Mutations in a minibinder against an HI0074 family protein

A phenylalanine, flanked by a histidine and a valine, sat at the center of a largely helical site on the target, a bacterial nucleotidyltransferase substrate binding protein of the HI0074 family. All structures and binding effects described here were predicted by a model, and experiments might show otherwise.

Target sequence: MEDNLTRCRQRFTNYEKSLGHLKTTVEKEDLNDIEKAGLIQFFEVTFELSWKVMKDFLTAEGYEVKSPRDSIKTAFEYGLIENGTLWLEALEKRNLASHTYDDKILDELEELIIHTYYPILDDLKEVLKKKL

Starting binder sequence: DLEDLLISLMDIQFILIQILDKANNDGGDGGGDEAVKVIRVLILILNEVMDVVMQMLVLEDDDDDEDDEEDEEDEEEDIDEDHN

Modelled complex:
């Protein structure tokens, strides 16, 4: 167990930083095109860190998780997150945005980030804060 | 490491976006148009750099990129009819 928990705490610090930038952008009204692109990019970074933090935490707890989907499913079973289905949807949306820059898809993602995904990312931060 | 680099780039991007927002809200500084243009270009370049760093980060840990379960094998072969 030598380095997993230490790495998990380091990633959690990075997760908190990334989430903070996302939060400030989510709370701003009337985003222009540059700010919308920033919102999506900040979401992509924050989401990447979220499953990696969950992966490190679960590995330190003795679980064997390797992929984002596996980490999310196991995190739900463990109790780190409440809505596994919603997290898996967020994973698919993040992957779609990375491969497609369709304005319609990005507009939908913006709405989901503001109203749905940022809240579940913040919930994960609160849960991990109590356990780390 | 790549994760620390990504976070540093994100901090810079956040600051640049706030600077641009302030410049746009001031509205009346016509002499600053060149600075605004430079900041916009920097933001766009930084987006591309962050995308590359993100791709490197994804490849570093789990490059299996496997589909959970997808099979393209089930369809029929040729649709040519036989001659009988």
């Amino acid at each position: 167990m030598e380095d997993n928990l230490t790495r998990c705490r380091q990633r959690f610090t990075n997760y908190e930083k990334s989430l903070g930038h996302l939060k400030t952008t989510v709370e701003k009204e009337d985003l222009n095109d540059i700010e919308k692109a920033g919102l999506i990019q900040f979401f992509e970074v924050t989401f990447e860190l979220s499953w990696k933090v969950m992966k490190d935490f679960l590995t330190a707890e003795g679980y064997e998780v390797k992929s984002p989907r596996d980490s999310i499913k196991t995190a739900f079973e463990y109790g780190l997150i409440e809505n596994g289905t919603l997290w898996l949807e967020a994973l698919e949306k993040r992957n779609l945005a990375s491969h497609t820059y369709d304005d319609k898809i990005l507009d939908e993602l913006e709405e989901l980030i503001i109203h749905t995904y940022y809240p579940i990312l913040d919930d994960l931060k609160e849960v991990l804060k109590k356990k780390l | 490491d790549l994760e620390d680099l990504l976070i540093s780039l994100m901090d810079i991007q956040f600051i640049l976006i706030q600077i641009l927002d302030k410049a746009n809200n001031d509205g009346g500084d016509g002499g600053g148009d060149e600075a605004v243009k430079v900041i916009r270009v920097l933001i766009l370049i930084l987006n591309e750099v962050m995308d590359v760093v993100m791709q490197m980060l994804v490849l570093e840990d789990d490059d299996d990129d496997e589909d959970d379960e997808e099979d393209e094998e089930d369809e029929e072969e040729d649709i040519d009819e036989d001659h009988n």

The 84-residue binder laid its first helix across the target's His21, Phe42 and Val45, and its second along Ile34, Gln41 and Glu44. Each variant was built on the best design so far and compared with it.

D4N+M10D was predicted to diminish binding sharply and was discarded. Binder Asp4 had only grazed the target, whereas Met10 had packed against the target's Ser18, His21, Phe42 and Val45. The variant had no reliable pose, plausibly because burying a charge on this largely nonpolar patch is costly.

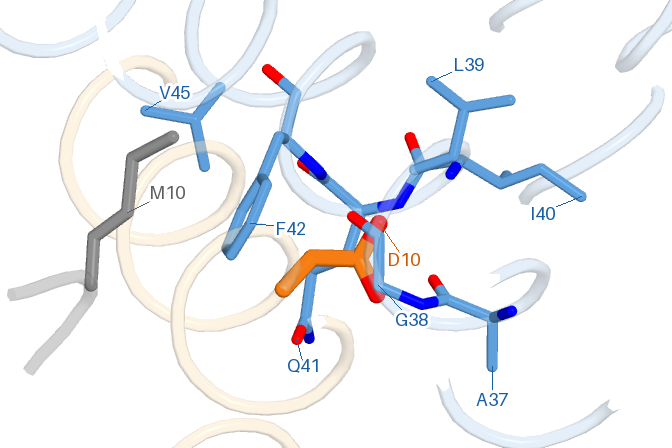
M10D overlaid on the earlier pose near target Phe42 and Val45, with the old side chain gray, the new one orange and target residues blue. Only one of the repeated predictions is pictured each time, with dashes for its possible hydrogen bonds; only those that persist from model to model count as bonds in the text.

L6Q+I7M was predicted to improve binding and became the best design so far. In the first helix, Gln6 still packed against target Val45, and Met7 against target Asn14 and Lys17, while binder Gln13 lost its packing on Phe42. These contacts did not explain the gain.

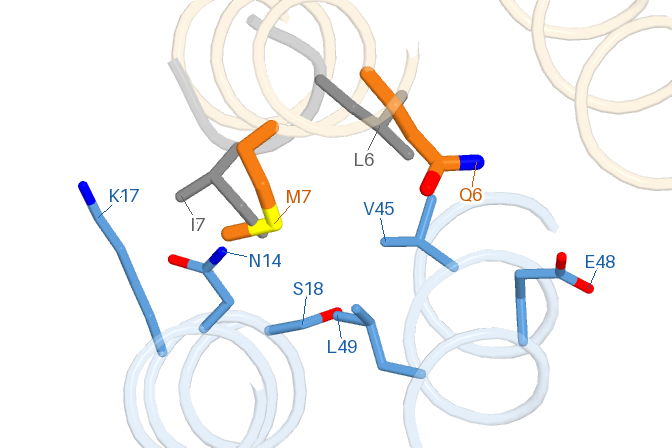
L6Q and I7M with target Asn14, Lys17 and Val45.

Predicted affinity was higher for N47S+V58Q+E75G, which was carried forward. In the second helix, Ser47 kept a backbone hydrogen bond with target Gln41 and added another hydrogen bond to it. That may have contributed, since binder position 58 stayed marginal and position 75 had no steady contact, but no mutation was isolated.

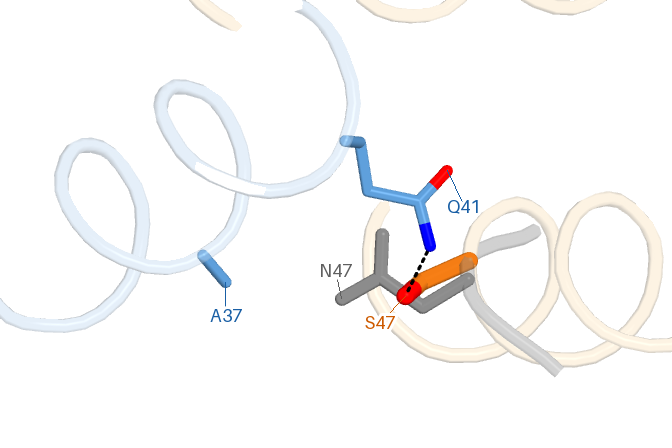
N47S with target Ala37 and Gln41.

M10I+S47Q left predicted affinity about the same and was not kept. Binder Ile10 held the target's His21, Phe42 and Val45 but missed Ser18. Binder Gln47 traded one hydrogen bond to Gln41 for packing and bonded to the backbone of target Ile34. Each replacement retained its predecessor's general chemistry, which may explain the tolerance.

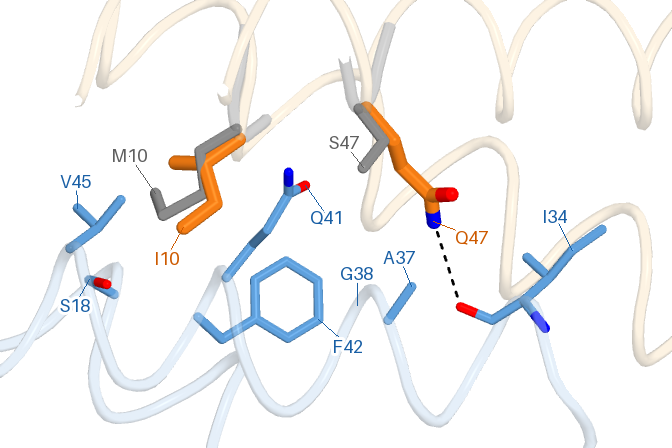
M10I and S47Q with target Ile34, Gln41, Phe42 and Val45.

The calculation had no clear preference for L44A+M54L+D63A, so it was set aside. Binder Leu54 packed against target Glu44 and Glu48 as methionine had, though no longer against Val45. The alanines removed only glancing contacts.

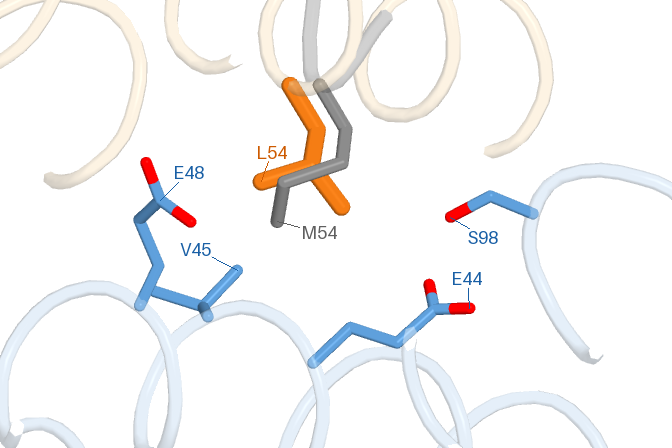
M54L with target Glu44, Val45 and Glu48.

D11E+I17A+M54N was strongly disfavored by the calculation and dropped. Binder Glu11 kept a hydrogen bond to target His21 but lost the salt bridge to Lys17, and Ala17 gave up packing on target Ile34 and Phe42. Binder Asn54 replaced methionine's broad packing with a hydrogen bond to target Glu44. Lost nonpolar contact on both helices was a likely cause.

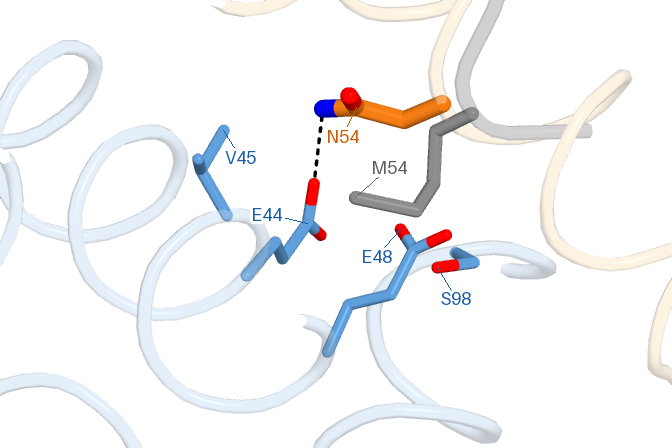
M54N with target Glu44, Val45 and Glu48.

E3Q+F14T was predicted to bind worse and was rejected. Neutralizing binder Glu3 removed salt bridges to the target's Arg11 and Lys52. Binder Thr14 hydrogen bonded to His21 but did not reproduce the ring's packing on target His21, Thr24 and Phe42, and the pose shifted. Either loss could have been responsible.

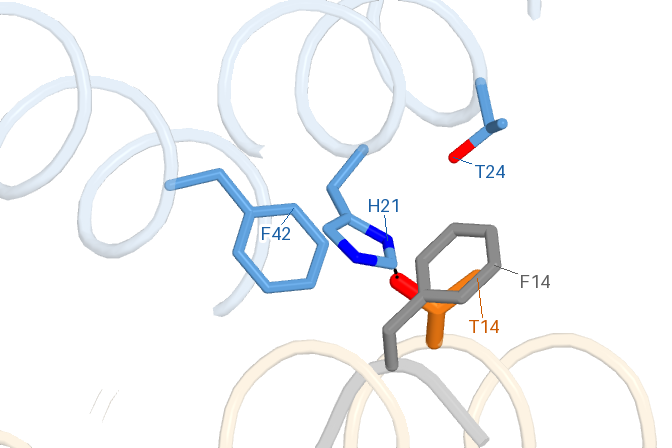
F14T with target His21, Thr24 and Phe42.

D11N+Q13L was predicted to boost binding and became the best design so far. Binder Asn11 kept the hydrogen bond to target His21 while giving up Lys17. Binder Leu13 packed against target Gln41 and Phe42, which glutamine had only brushed, and loop residue Asp64 gained a salt bridge to target Lys55. Leucine's better match to an aromatic ring may have helped, although the mutations were not separated.

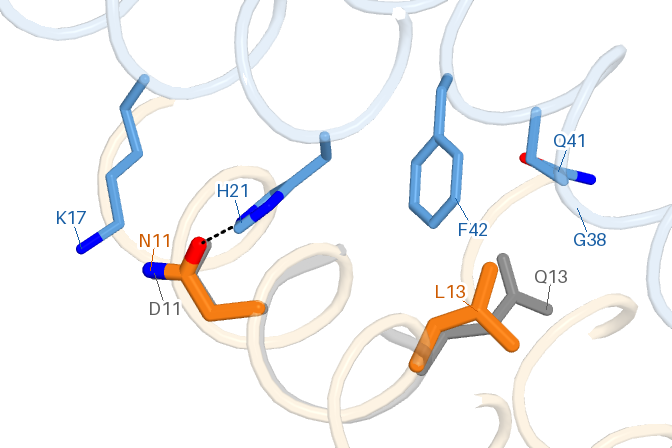
D11N and Q13L with target Lys17, His21, Gln41 and Phe42.

L59E+E73K made little difference to predicted binding and was not retained. Neither binder position, in the second and third helices respectively, held a steady contact before or after.

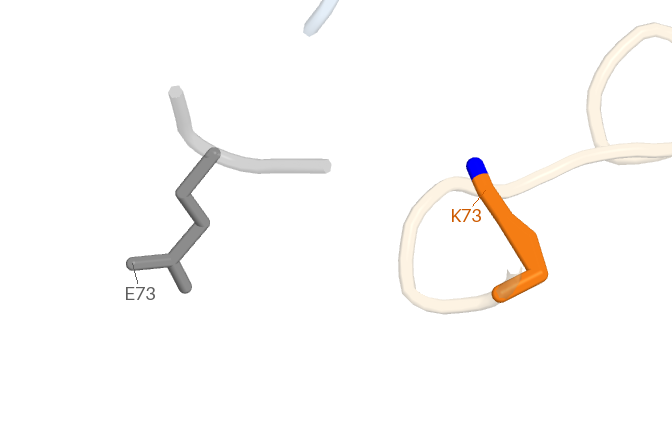
E73K, with the old binder overlaid on the new pose and no target residue close enough to draw.

Predicted affinity was lower for M10H+M54K, which was discarded. Binder His10 preserved methionine's packing partners and added a hydrogen bond to target His21, but Asn11 lost its own. Binder Lys54 bonded to target Gln41 and formed a salt bridge with Glu44 while leaving Val45 and Glu48. The new polar contacts apparently did not repay the losses, which included the bonds made by binder Ser47 and Asp64.

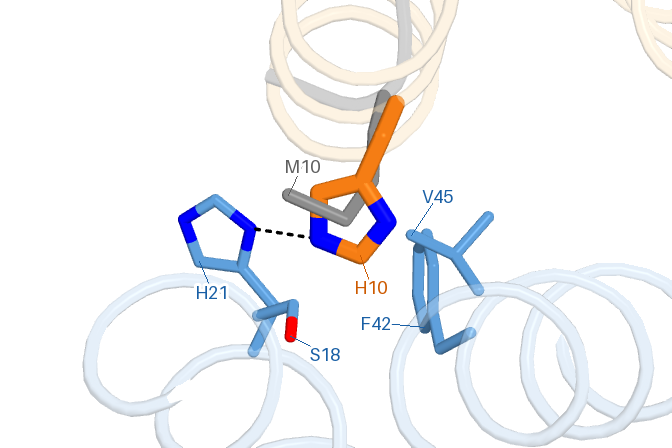
M10H with target Ser18, His21, Phe42 and Val45.

E3N+Q18A+I43E was predicted to impair binding severely and was dropped. Binder Glu3 had paired with target Arg11 and Lys52, Gln18 had grazed Thr24, and Ile43 had packed against target Ile34. No dependable pose emerged, so lost salt bridges and a new charge beside a nonpolar residue both remained possible causes.

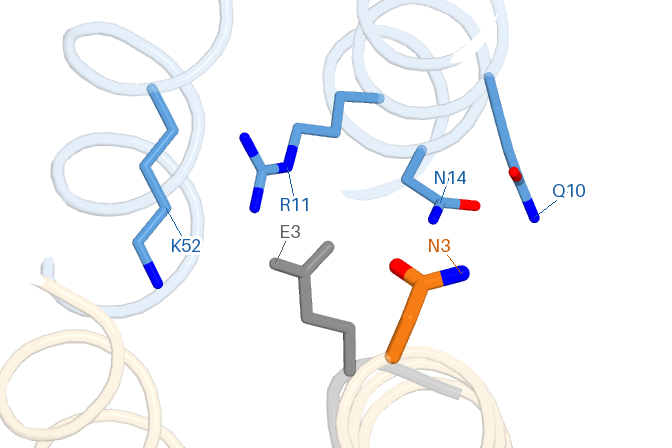
E3N overlaid on the earlier pose, with target Arg11 and Lys52.

Q6A+L44A+E76I was predicted to bind about as well and was not adopted. Binder Ala6 scarcely reached target Val45, but Met50 gained packing there, perhaps compensating. Binder positions 44 and 76 had little or no contact to lose. Binder Leu13 and Ile17 also lost packing on target Phe42 without evident cost.

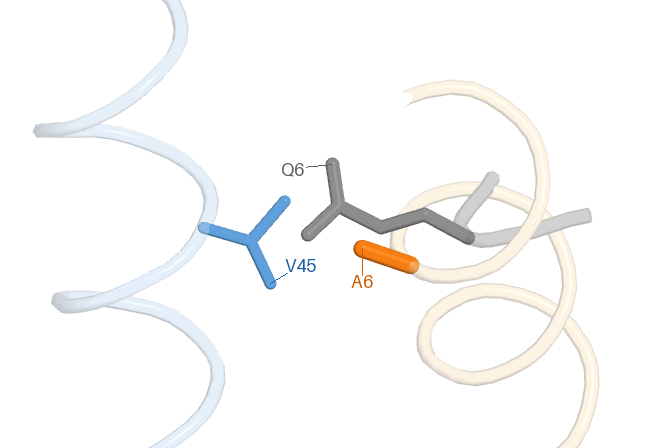
Q6A with target Val45.

Q55K+I79F was neutral in the calculation and was left behind. The binder's new Lys55 only grazed target Ser98, and Phe79 made no steady contact. The salt bridge from binder Asp64 disappeared, suggesting that it mattered little.

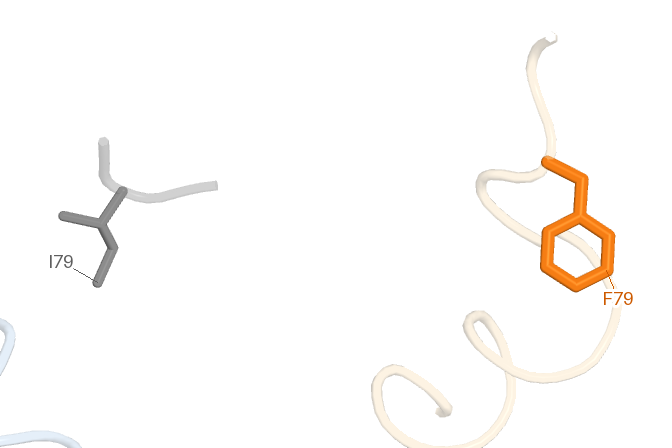
I79F, with the old binder overlaid on the new pose and no target residue close enough to draw.

Predicted affinity was essentially unchanged by I17L+D64N, which was not kept. Binder Leu17 retained target Phe42 and added Ile34 and Glu35, while Asn64 lost the salt bridge to target Lys55. The effects may have been small or may have canceled.

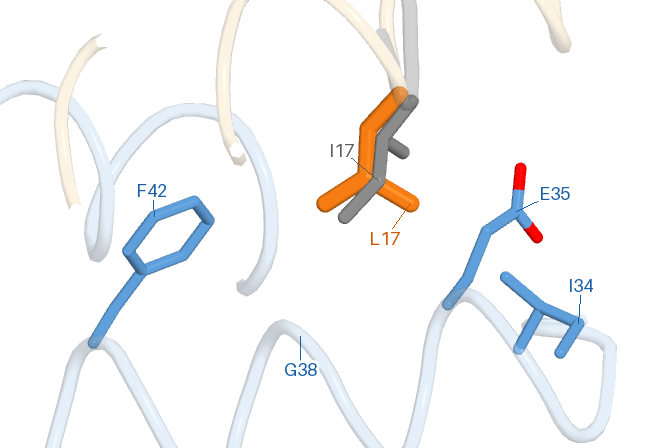
I17L with target Ile34, Glu35 and Phe42.

L46V+M50L was neither favored nor disfavored by the calculation and was set aside. Binder position 46 stayed out of steady contact, and Leu50 added target Val45 to the packing methionine had made on Gln41. The pose shifted, and binder Met54 lost target Glu48, possibly offsetting that gain.

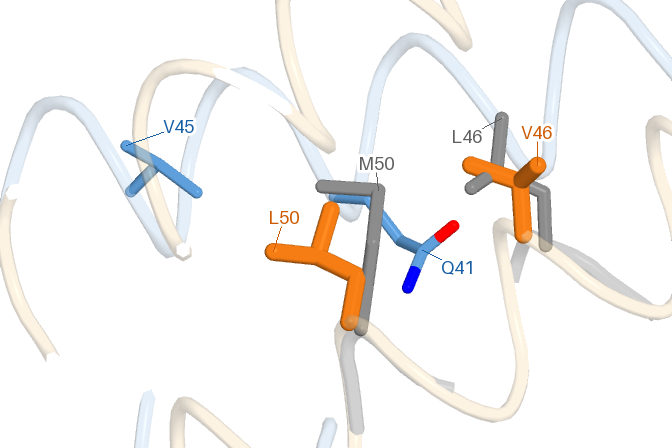
M50L and L46V with target Gln41 and Val45.

L13T+M54F+L57F was predicted to bind far worse and was rejected. Binder Thr13 kept target Gln41 but lost Phe42. Binder Phe54 retained Glu44 and Val45, while Phe57, previously a marginal position, took over Glu48. Binder Ser47 and Asp51 lost hydrogen bonds to Gln41, and Leu20 left Ile34, so the bulky rings may have unseated the helices.

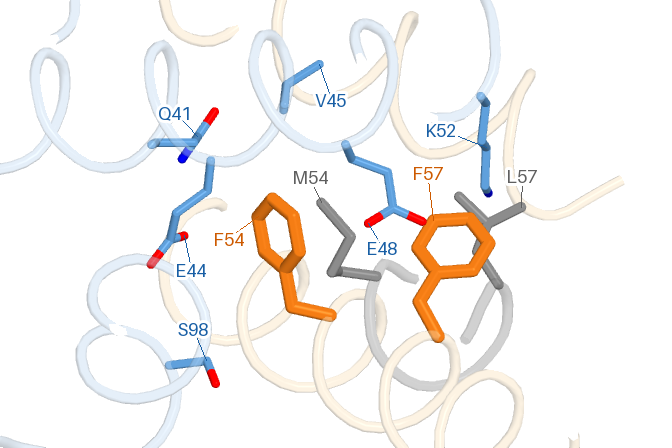
M54F and L57F with target Glu44, Val45, Glu48 and Lys52.

The calculation disfavored L13N+E72L, and it was discarded. Binder Asn13 exchanged packing on target Gln41 and Phe42 for a hydrogen bond to Gln41. The pose shifted, and binder Ser47 and Asp51 each lost a bond to that glutamine, though Ser47 gained a backbone one. With binder position 72 out of contact, the polar residue at 13 was the likelier cause.

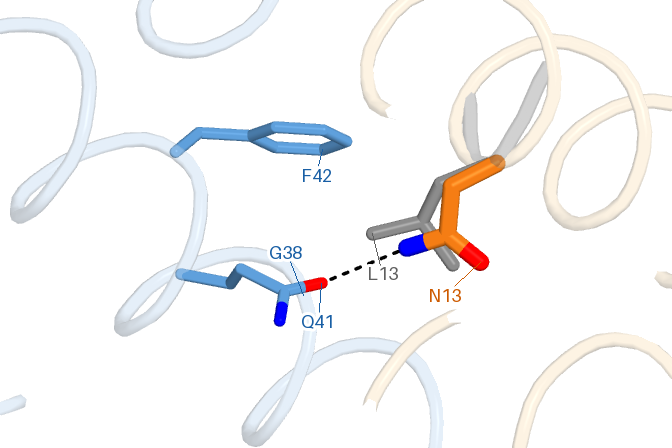
L13N with target Gly38, Gln41 and Phe42.

Predicted affinity was much lower for F14R+L44Y, which was dropped. Binder Arg14 still packed against target His21 and Phe42 and hydrogen bonded to His21, but lost Thr24, while Tyr44 made no steady contact. As with threonine, a hydrogen bond seemed a poor substitute for the phenyl ring.

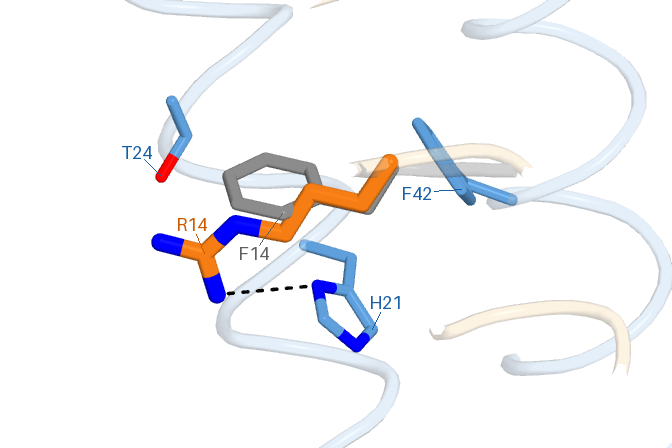
F14R with target His21, Thr24 and Phe42.

N11Y+R40M+M54K was predicted to diminish binding greatly and was not kept. Binder Tyr11 packed against target His21 without hydrogen bonding, and Met40 kept Ile34 but lost arginine's salt bridge to target Asp33. Binder Lys54 again traded packing for polar contacts with target Gln41 and Glu44. Any of these could have contributed.

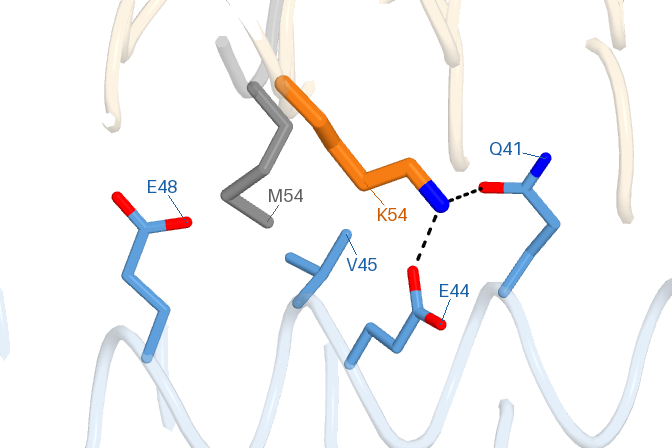
M54K with target Gln41, Glu44, Val45 and Glu48.

The best design overall carried L6Q+I7M+D11N+Q13L+N47S+V58Q+E75G. It had a confidently modelled interface and was predicted to bind far better than the start.

Final binder sequence: DLEDLQMSLMNILFILIQILDKANNDGGDGGGDEAVKVIRVLILILSEVMDVVMQMLQLEDDDDDEDDEEDEEDGEEDIDEDHN

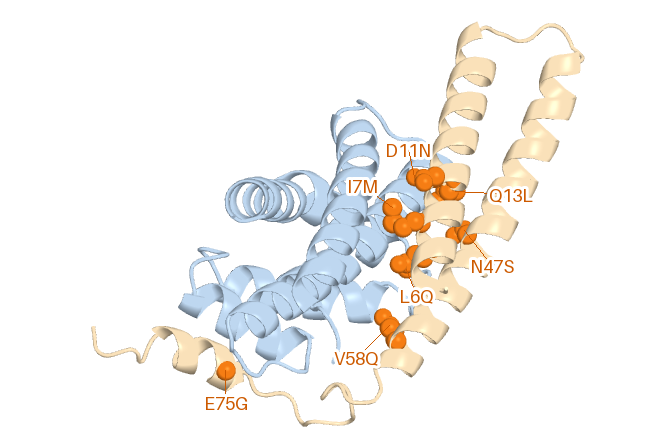
The final complex, with the target pale blue, the binder pale orange and side chains that differ from the start as orange spheres.

The predictions favored nonpolar cover of the target's His21, Phe42 and Val45, supplied by methionine or isoleucine at binder position 10, leucine at 13, phenylalanine at 14 and isoleucine or leucine at 17. On the second helix they favored methionine or leucine at 50 and 54, with Ile43 against target Ile34. Polar contacts framed this core, with binder Asn11 bonding to His21, Ser47 and Asp51 to Gln41, Glu3 to Arg11 and Lys52, and Arg40 to Asp33.

Variants with polar or charged replacements at binder positions 10, 13, 14, 43 or 54, paired aromatic rings at 54 and 57, or a neutral residue at 3 were all disfavored. These mutations always came with others, so their individual costs were inferred. The predictions thus favored preserving packing over exchanging it for hydrogen bonds or salt bridges, while the third helix appeared to tolerate varied side chains.